Client: The target is inorganic diphosphatase: MATHATHITQGQQFFTNLDQIYADSSLVVDRAKDTKHPRIPQAVYPVDYGYLEGTTGGDGQPVDVFRGSAKNAGVVGVFLTADREKHDVEVKVLLDCTDEEIDQVRHLLKEVLKIGGLLVRRDHSLL

The starting minibinder is: KKTMTISQDGDMLTIVLTDEQGRRTIIEADLSDPEMRELNRNMALSIARAMIGDLDDTEIIVLQ

Here is the predicted structure of the unmutated complex.
């Protein structure tokens, strides 16, 4: 029942499916906000970081998640990262993130971890 | 009719994909790092193309 290609974009279908994946999985936070990255000590997590247990990402491991403080905002977007040194492409879900928290994650990925990322976010309430 | 609007403000490239109901998916690429600029631009365009779907019903709008 999910496909009406003439009425929605593939991007909107992607987020609809991701909402269902999140609803059907369990978030495990393994790096709390304000803790240091395990390999790069100057890198401090601006929000909780973890994964969706029961999912499979691009490397065979569960899908990574940044979880912010905007309670009940849900999946607001993703970062798409391509790390040439690791030969790794990942989707990192942005869960419950404010716009400021998204900017903080972008800074972590770009300026501290030097892997950058492409932000794809969904249209949320047009307040 | 779907639209793809491409704009840049400073070093931020933004591509907005709008469906026939006006729902939007927003792709943002930071072009400030000259070593990553072309990679980030190309990824954003490729993802936008994949996420909009069929271009036959898509108006592409490039803003200055």
């Amino acid at each position: 029942m999910a496909t009406h290609a003439t009425h929605i974009t593939q991007g909107q279908q992607f987020f609809t499916n991701l909402d269902q994946i999140y609803a059907d999985s369990s978030l495990v936070v393994d790096r709390a906000k304000d803790t240091k990255h395990p390999r790069i000590p100057q890198a401090v997590y601006p929000v909780d970081y973890g994964y969706l247990e029961g999912t499979t990402g691009g490397d065979g491991q569960p899908v990574d998640v940044f979880r912010g403080s905007a309670k009940n905002a849900g999946v607001v977007g993703v970062f798409l990262t391509a790390d040439r040194e690791k030969h790794d492409v990942e989707v990192k879900v942005l869960l419950d993130c404010t716009d400021e928290e998204i900017d903080q994650v972008r800074h972590l990925l770009k300026e501290v971890l030097k892997i950058g990322g492409l932000l794809v976010r969904r249209d949320h309430s047009l307040l | 009719k779907k639209t793809m609007t491409i704009s840049q403000d400073g070093d931020m490239l933004t591509i907005v994909l709008t469906d026939e109901q006006g729902r939007r998916t927003i792709i943002e690429a930071d072009l400030s790092d000259p070593e990553m600029r072309e990679l980030n631009r190309n990824m954003a365009l490729s993802i936008a193309r994949a996420m909009i779907g069929d271009l036959d019903d898509t108006e592409i709008i490039v803003l200055q």

Consultant: The structures and every change in binding come from prediction, not measurement.

Client: The first design swaps I to A at position 27, where the binder's third strand packs against target L118 and V120. What happens?

Consultant: It is expected to hurt badly, and no reliable bound structure emerges. Alanine is probably too small to cover that hydrophobic patch.

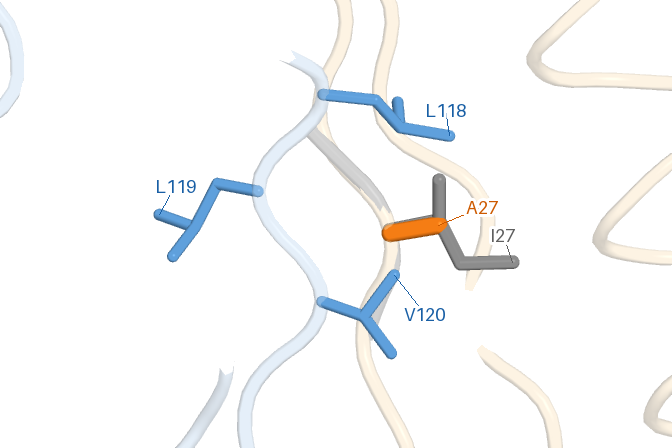
I to A at position 27 near target L118, L119 and V120, with the old side chain gray, the new one orange and target residues blue. Here and below, any dashes link polar atoms that lie close in one sampled model; the text goes by what most predictions agree on, which may be fewer bonds.

Client: What about R to L at position 23, R to Q at position 24 and E to V at position 28 together? R23 rests on target Q12, R24 forms a salt bridge with target D123, and E28 bridges to target R106 and R121.

Consultant: These are expected to hurt severely, leaving the binder's placement uncertain. Losing the charge pairs may matter, but no single swap can be blamed.

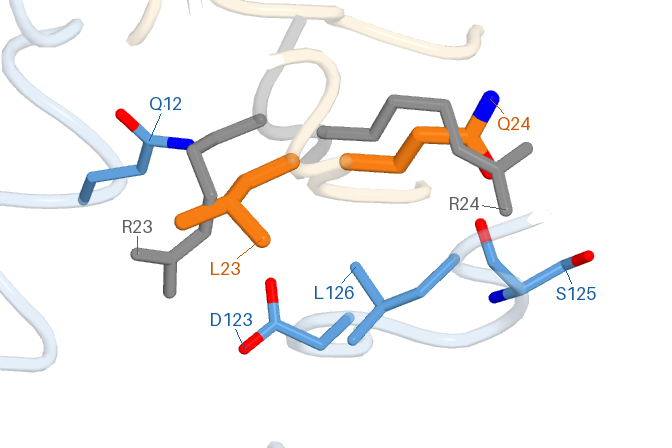
R to L at position 23 and R to Q at position 24, with target Q12 and D123.

Client: And A to K at position 29, which only grazes target L118?

Consultant: That is expected to hurt. Lysine packs against target G117 and L118 and hydrogen-bonds to the G117 backbone, but this may not repay the cost of confining a charge there.

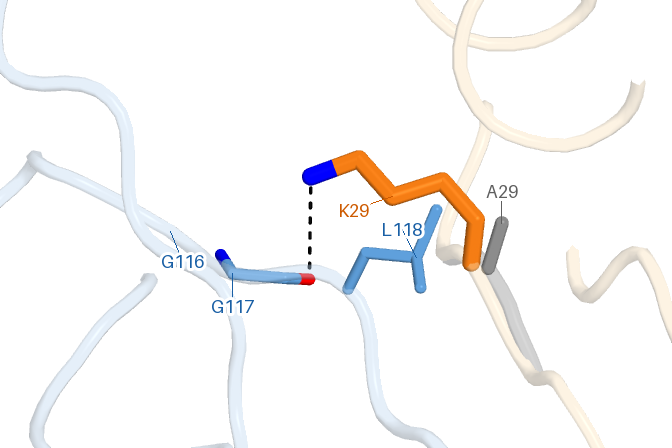
A to K at position 29 beside target G116, G117 and L118.

Client: Take M to L at position 51, in the binder's helix. Methionine packs against target G11, F14 and V120, with backbone hydrogen bonds to Q10 and G11.

Consultant: Predicted binding is about the same. Leucine keeps the backbone bonds and G11 packing but loses F14 and V120, which seem dispensable in this case. We keep methionine.

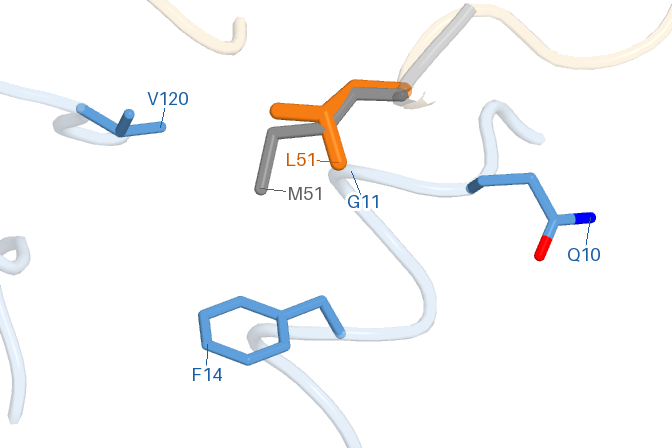
M to L at position 51 among target Q10, G11, F14 and V120.

Client: Loop residue S32 hydrogen-bonds to target K110. How does S to W at position 32 fare?

Consultant: It is expected to make little difference. Tryptophan packs against K110 instead, perhaps an even trade.

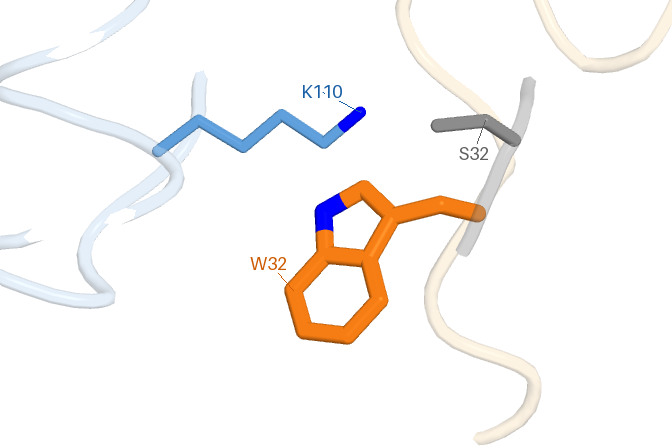
S to W at position 32 beside target K110.

Client: What about R to K at position 24? Arginine meets target D123 through packing, a salt bridge and a backbone hydrogen bond.

Consultant: No real change is expected. Lysine keeps only the backbone bond with D123 and gains a backbone hydrogen bond to target Q12, so this salt bridge looks optional. The starting design remains the baseline.

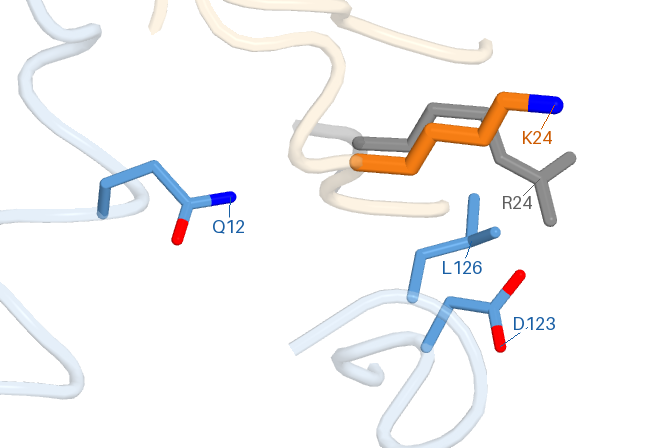
R to K at position 24, with target Q12, D123 and L126.

Client: Next is I to T at position 47, a helix residue packed against target L80 and L118.

Consultant: This is expected to help, and it becomes the baseline. Threonine only brushes target L80, L118 and V120, while binder E20 gains a hydrogen bond to target H7. A smaller residue might let the binder settle differently, but the contacts offer no clear explanation.

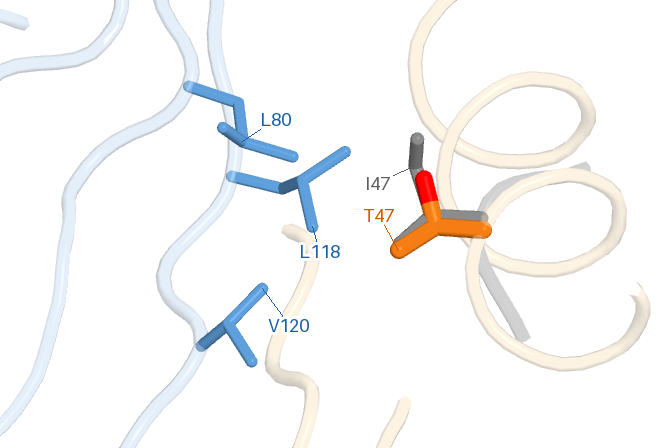
I to T at position 47 near target L80, L118 and V120.

Client: And T to I at position 25, where the strand's threonine hydrogen-bonds to target Q12?

Consultant: The swap is expected to help, so it joins T47 in the baseline. Isoleucine packs against target G11, Q12 and F15. Burying a hydrophobic group by that aromatic ring is probably worth more than the hydrogen bond.

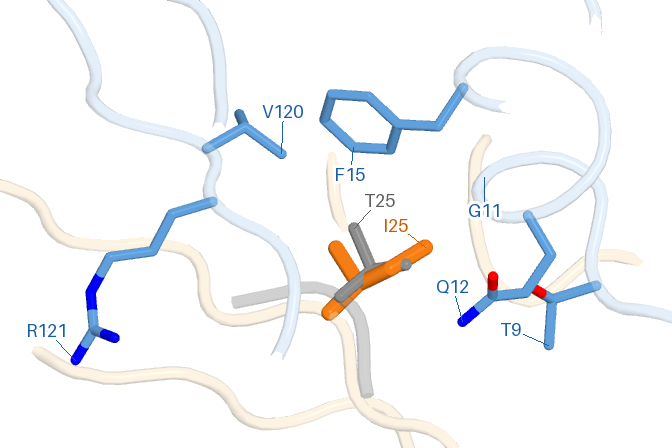
T to I at position 25, with target G11, Q12 and F15.

Client: How about I to Y at position 27, against target L118 and V120?

Consultant: Expect it to hurt greatly. Tyrosine touches both residues, but binder M51 loses its packing on V120. Taken with the alanine result, this suggests a snug space suited to a medium-sized hydrophobic side chain.

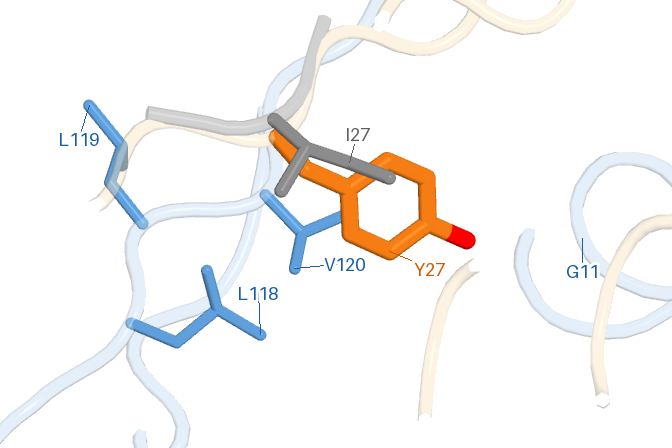
I to Y at position 27 near target L118, L119 and V120.

Client: What does A to H at position 50 do? The alanine scarcely reaches target Q10.

Consultant: Predicted binding holds level. Histidine hardly touches Q10 either, so this helix position probably lies at the edge of the interface.

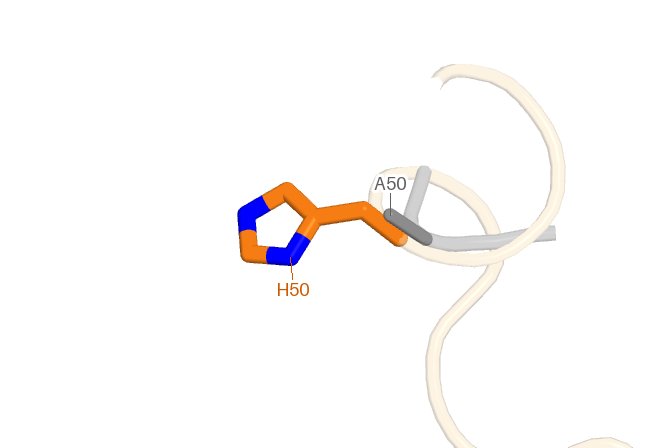
A to H at position 50, with no target residue close enough to draw.

Client: Consider E to Q at position 28 alone. Glutamate forms salt bridges with target R106 and R121, packs on L119 and bonds to its backbone.

Consultant: It is expected to hurt. Glutamine keeps the backbone bond and hydrogen-bonds to R106, but the salt bridges and L119 packing disappear. The two are similar in shape, so the negative charge probably matters beside those arginines.

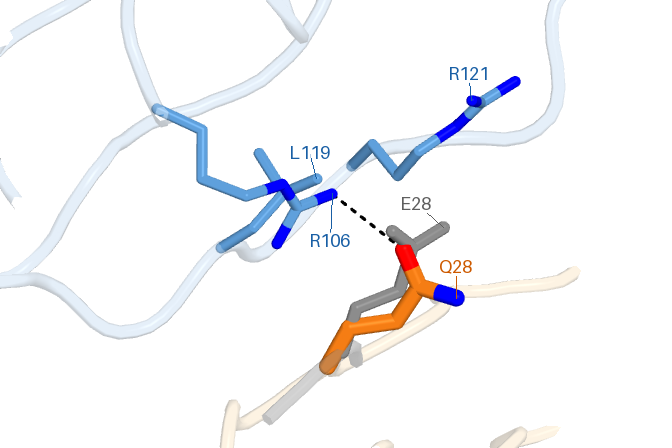
E to Q at position 28, with target R106, L119 and R121.

Client: And M to T at position 51, where methionine lies against target G11, F14 and V120?

Consultant: That is expected to hurt a great deal. Threonine keeps the same backbone bonds and G11 packing as leucine did, so the contacts don't explain the gap. Being smaller, more polar and less suited to a helix may count against it.

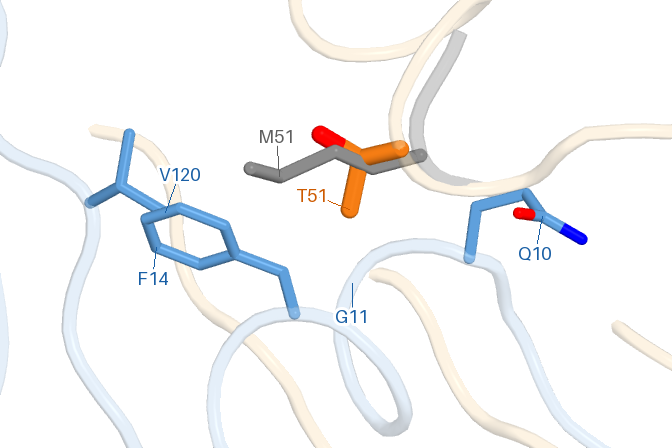
M to T at position 51 among target Q10, G11, F14 and V120.

Client: What about I to Q at position 25? Isoleucine sits against target G11, Q12 and F15.

Consultant: Here the swap is expected to hurt sharply. Glutamine keeps those neighbors, reaches target R122 and hydrogen-bonds to the G11 backbone. However, binder R23 loses its packing on target Q12, and binder M51 on target F14. A long polar side chain seems to fit poorly here.

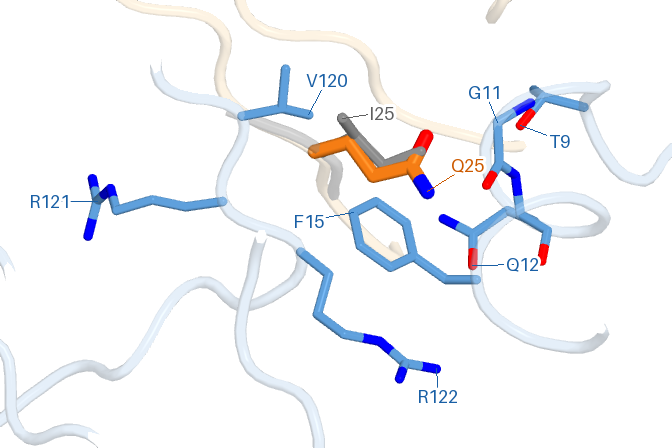
I to Q at position 25, with target G11, Q12, F15 and R122.

Client: This design combines K to R at position 2, N to Y at position 40 and R to Y at position 41. K2, in the first strand, grazes target T9, and neither helix residue has a lasting target contact.

Consultant: Together they are expected to help, and all three enter the baseline. R2 packs on target T9 and hydrogen-bonds to the I8 backbone. Y40 lies on target G116 and G117 and hydrogen-bonds to the G116 backbone, while Y41 stays out of steady contact.

Elsewhere, binder E35 gains a salt bridge with target R84 and binder M43 packs on target A82, though binder I27 loses target L118. The wider grip on the target's loops may explain the gain, but no swap can be credited individually.

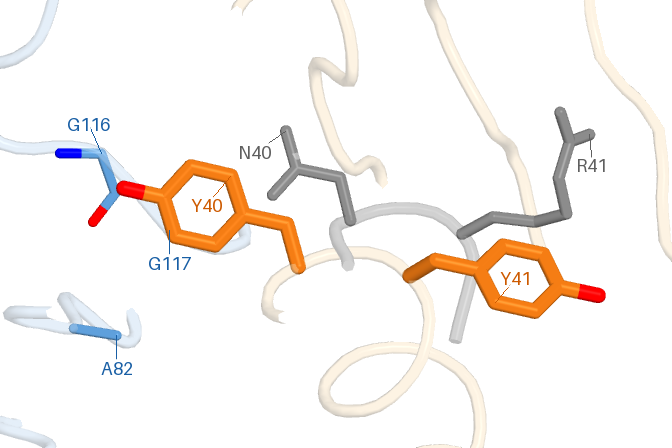
N to Y at position 40 and R to Y at position 41, with target A82, G116 and G117.

Client: And Q to F at position 21, a loop residue with no stable target contact?

Consultant: Binding is expected to stay much as it is. Phenylalanine packs on target H7, while binder S32 loses its hydrogen bond to target K110. Neither seems decisive, and we keep glutamine.

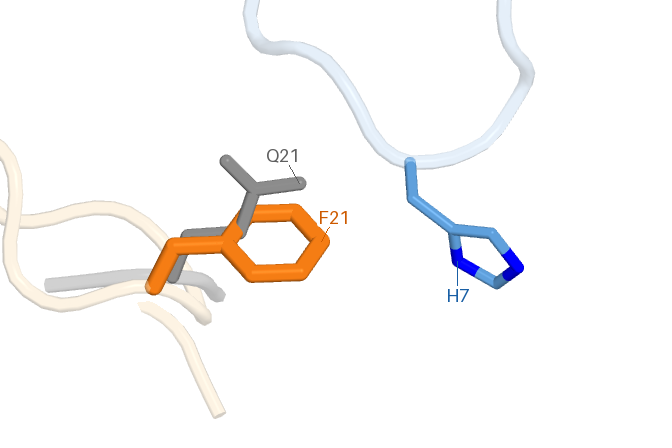
Q to F at position 21 beside target H7.

Client: How does D to K at position 19 fare? In the baseline, this second-strand aspartate lightly touches target T9 and Q12.

Consultant: It is expected to hurt heavily. Lysine hydrogen-bonds to the target H7 backbone, but binder R23 stops packing on target Q12, and binder M43 on target A82. The longer, oppositely charged side chain may shift the binder's seating.

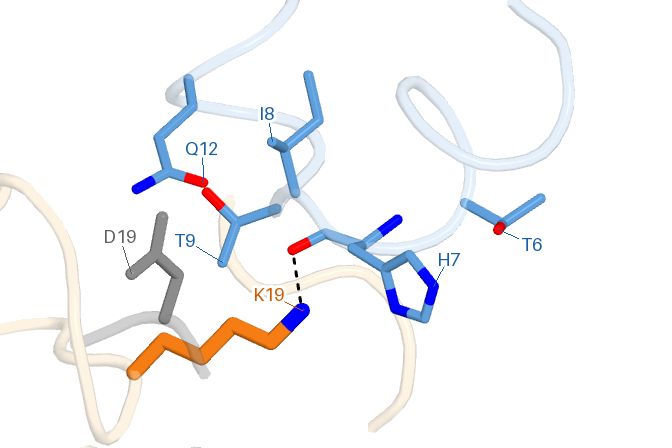
D to K at position 19, with target H7, T9 and Q12.

Client: What of I to S at position 25, in that spot against target G11, Q12 and F15?

Consultant: This is expected to hurt considerably. Serine loses that packing and merely skims target R121 and D123. Binder D19 and R23 gain hydrogen bonds to target Q12, and binder I27 regains target L118. However, R23 stops packing on Q12, and binder R24 loses its packing and salt bridge with target D123. Serine probably leaves the hydrophobic space unfilled.

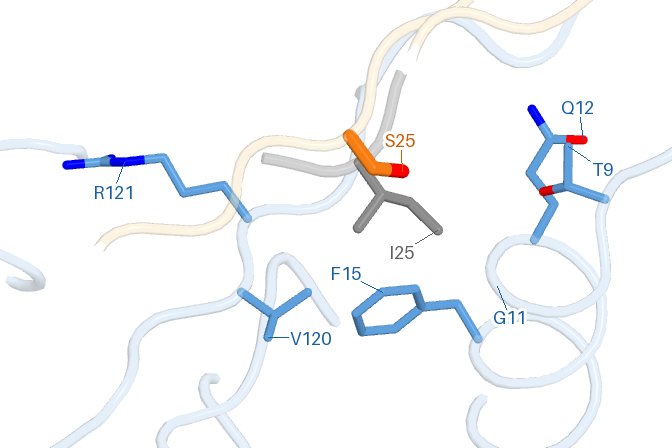
I to S at position 25, with target G11, Q12, F15 and R121.

Client: Now take R to Y at position 2, Y to T at position 40 and M to F at position 51. R2 holds target I8 and T9, Y40 covers target G116 and G117, and M51 meets target Q10, G11, F14 and V120.

Consultant: The combination is expected to hurt badly. Y2 keeps T9 but loses the I8 hydrogen bond, and T40 only grazes target G117 and L118. F51 retains methionine's contacts. The weakened loop contacts are plausible causes, though crowding by phenylalanine cannot be excluded.

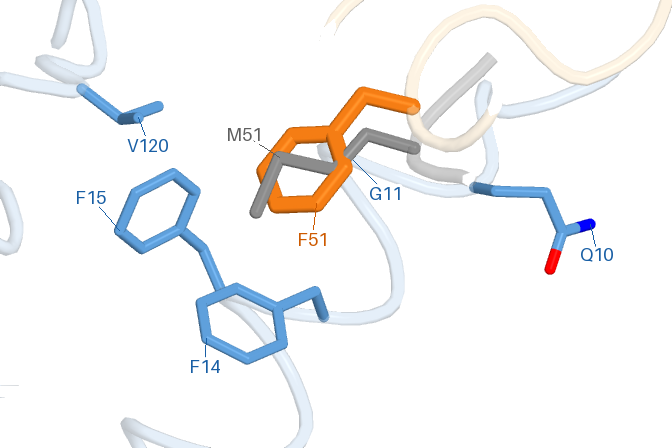
M to F at position 51 among target Q10, G11, F14, F15 and V120.

Client: Which design is best overall?

Consultant: The baseline carrying R2, I25, Y40, Y41 and T47. It is expected to bind far better than the start, and its interface is predicted with confidence.

Its sequence is: KRTMTISQDGDMLTIVLTDEQGRRIIIEADLSDPEMRELYYNMALSTARAMIGDLDDTEIIVLQ

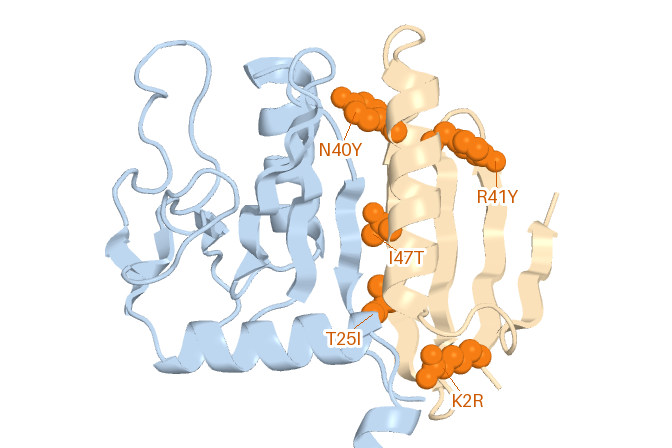
The final complex, with the target pale blue, the binder pale orange and side chains that differ from the start as orange spheres.

Client: So what does this target want from a binder?

Consultant: The predictions favor an extended sheet, with the backbones of binder positions 24, 26 and 28 pairing with target D123, R121 and L119. On that strand they favor isoleucine at 25 against target F15, isoleucine at 27 against target V120, and a negative charge at 28 for target R106 and R121.

In the binder's helix, they favor methionine or leucine at 51, and threonine over isoleucine at 47. R2, Y40 and Y41 are favored as a set, with the first two reaching the backbone of target loops. Binder positions 21, 24, 32 and 50 each tolerate the single swap tried.

They argue against polar residues at 25, a much smaller or larger residue at 27, a neutral one at 28, threonine at 51, and lysine at 19 or 29. Extra contacts alone do not ensure better predicted binding, and fit and chemistry appear to count for more.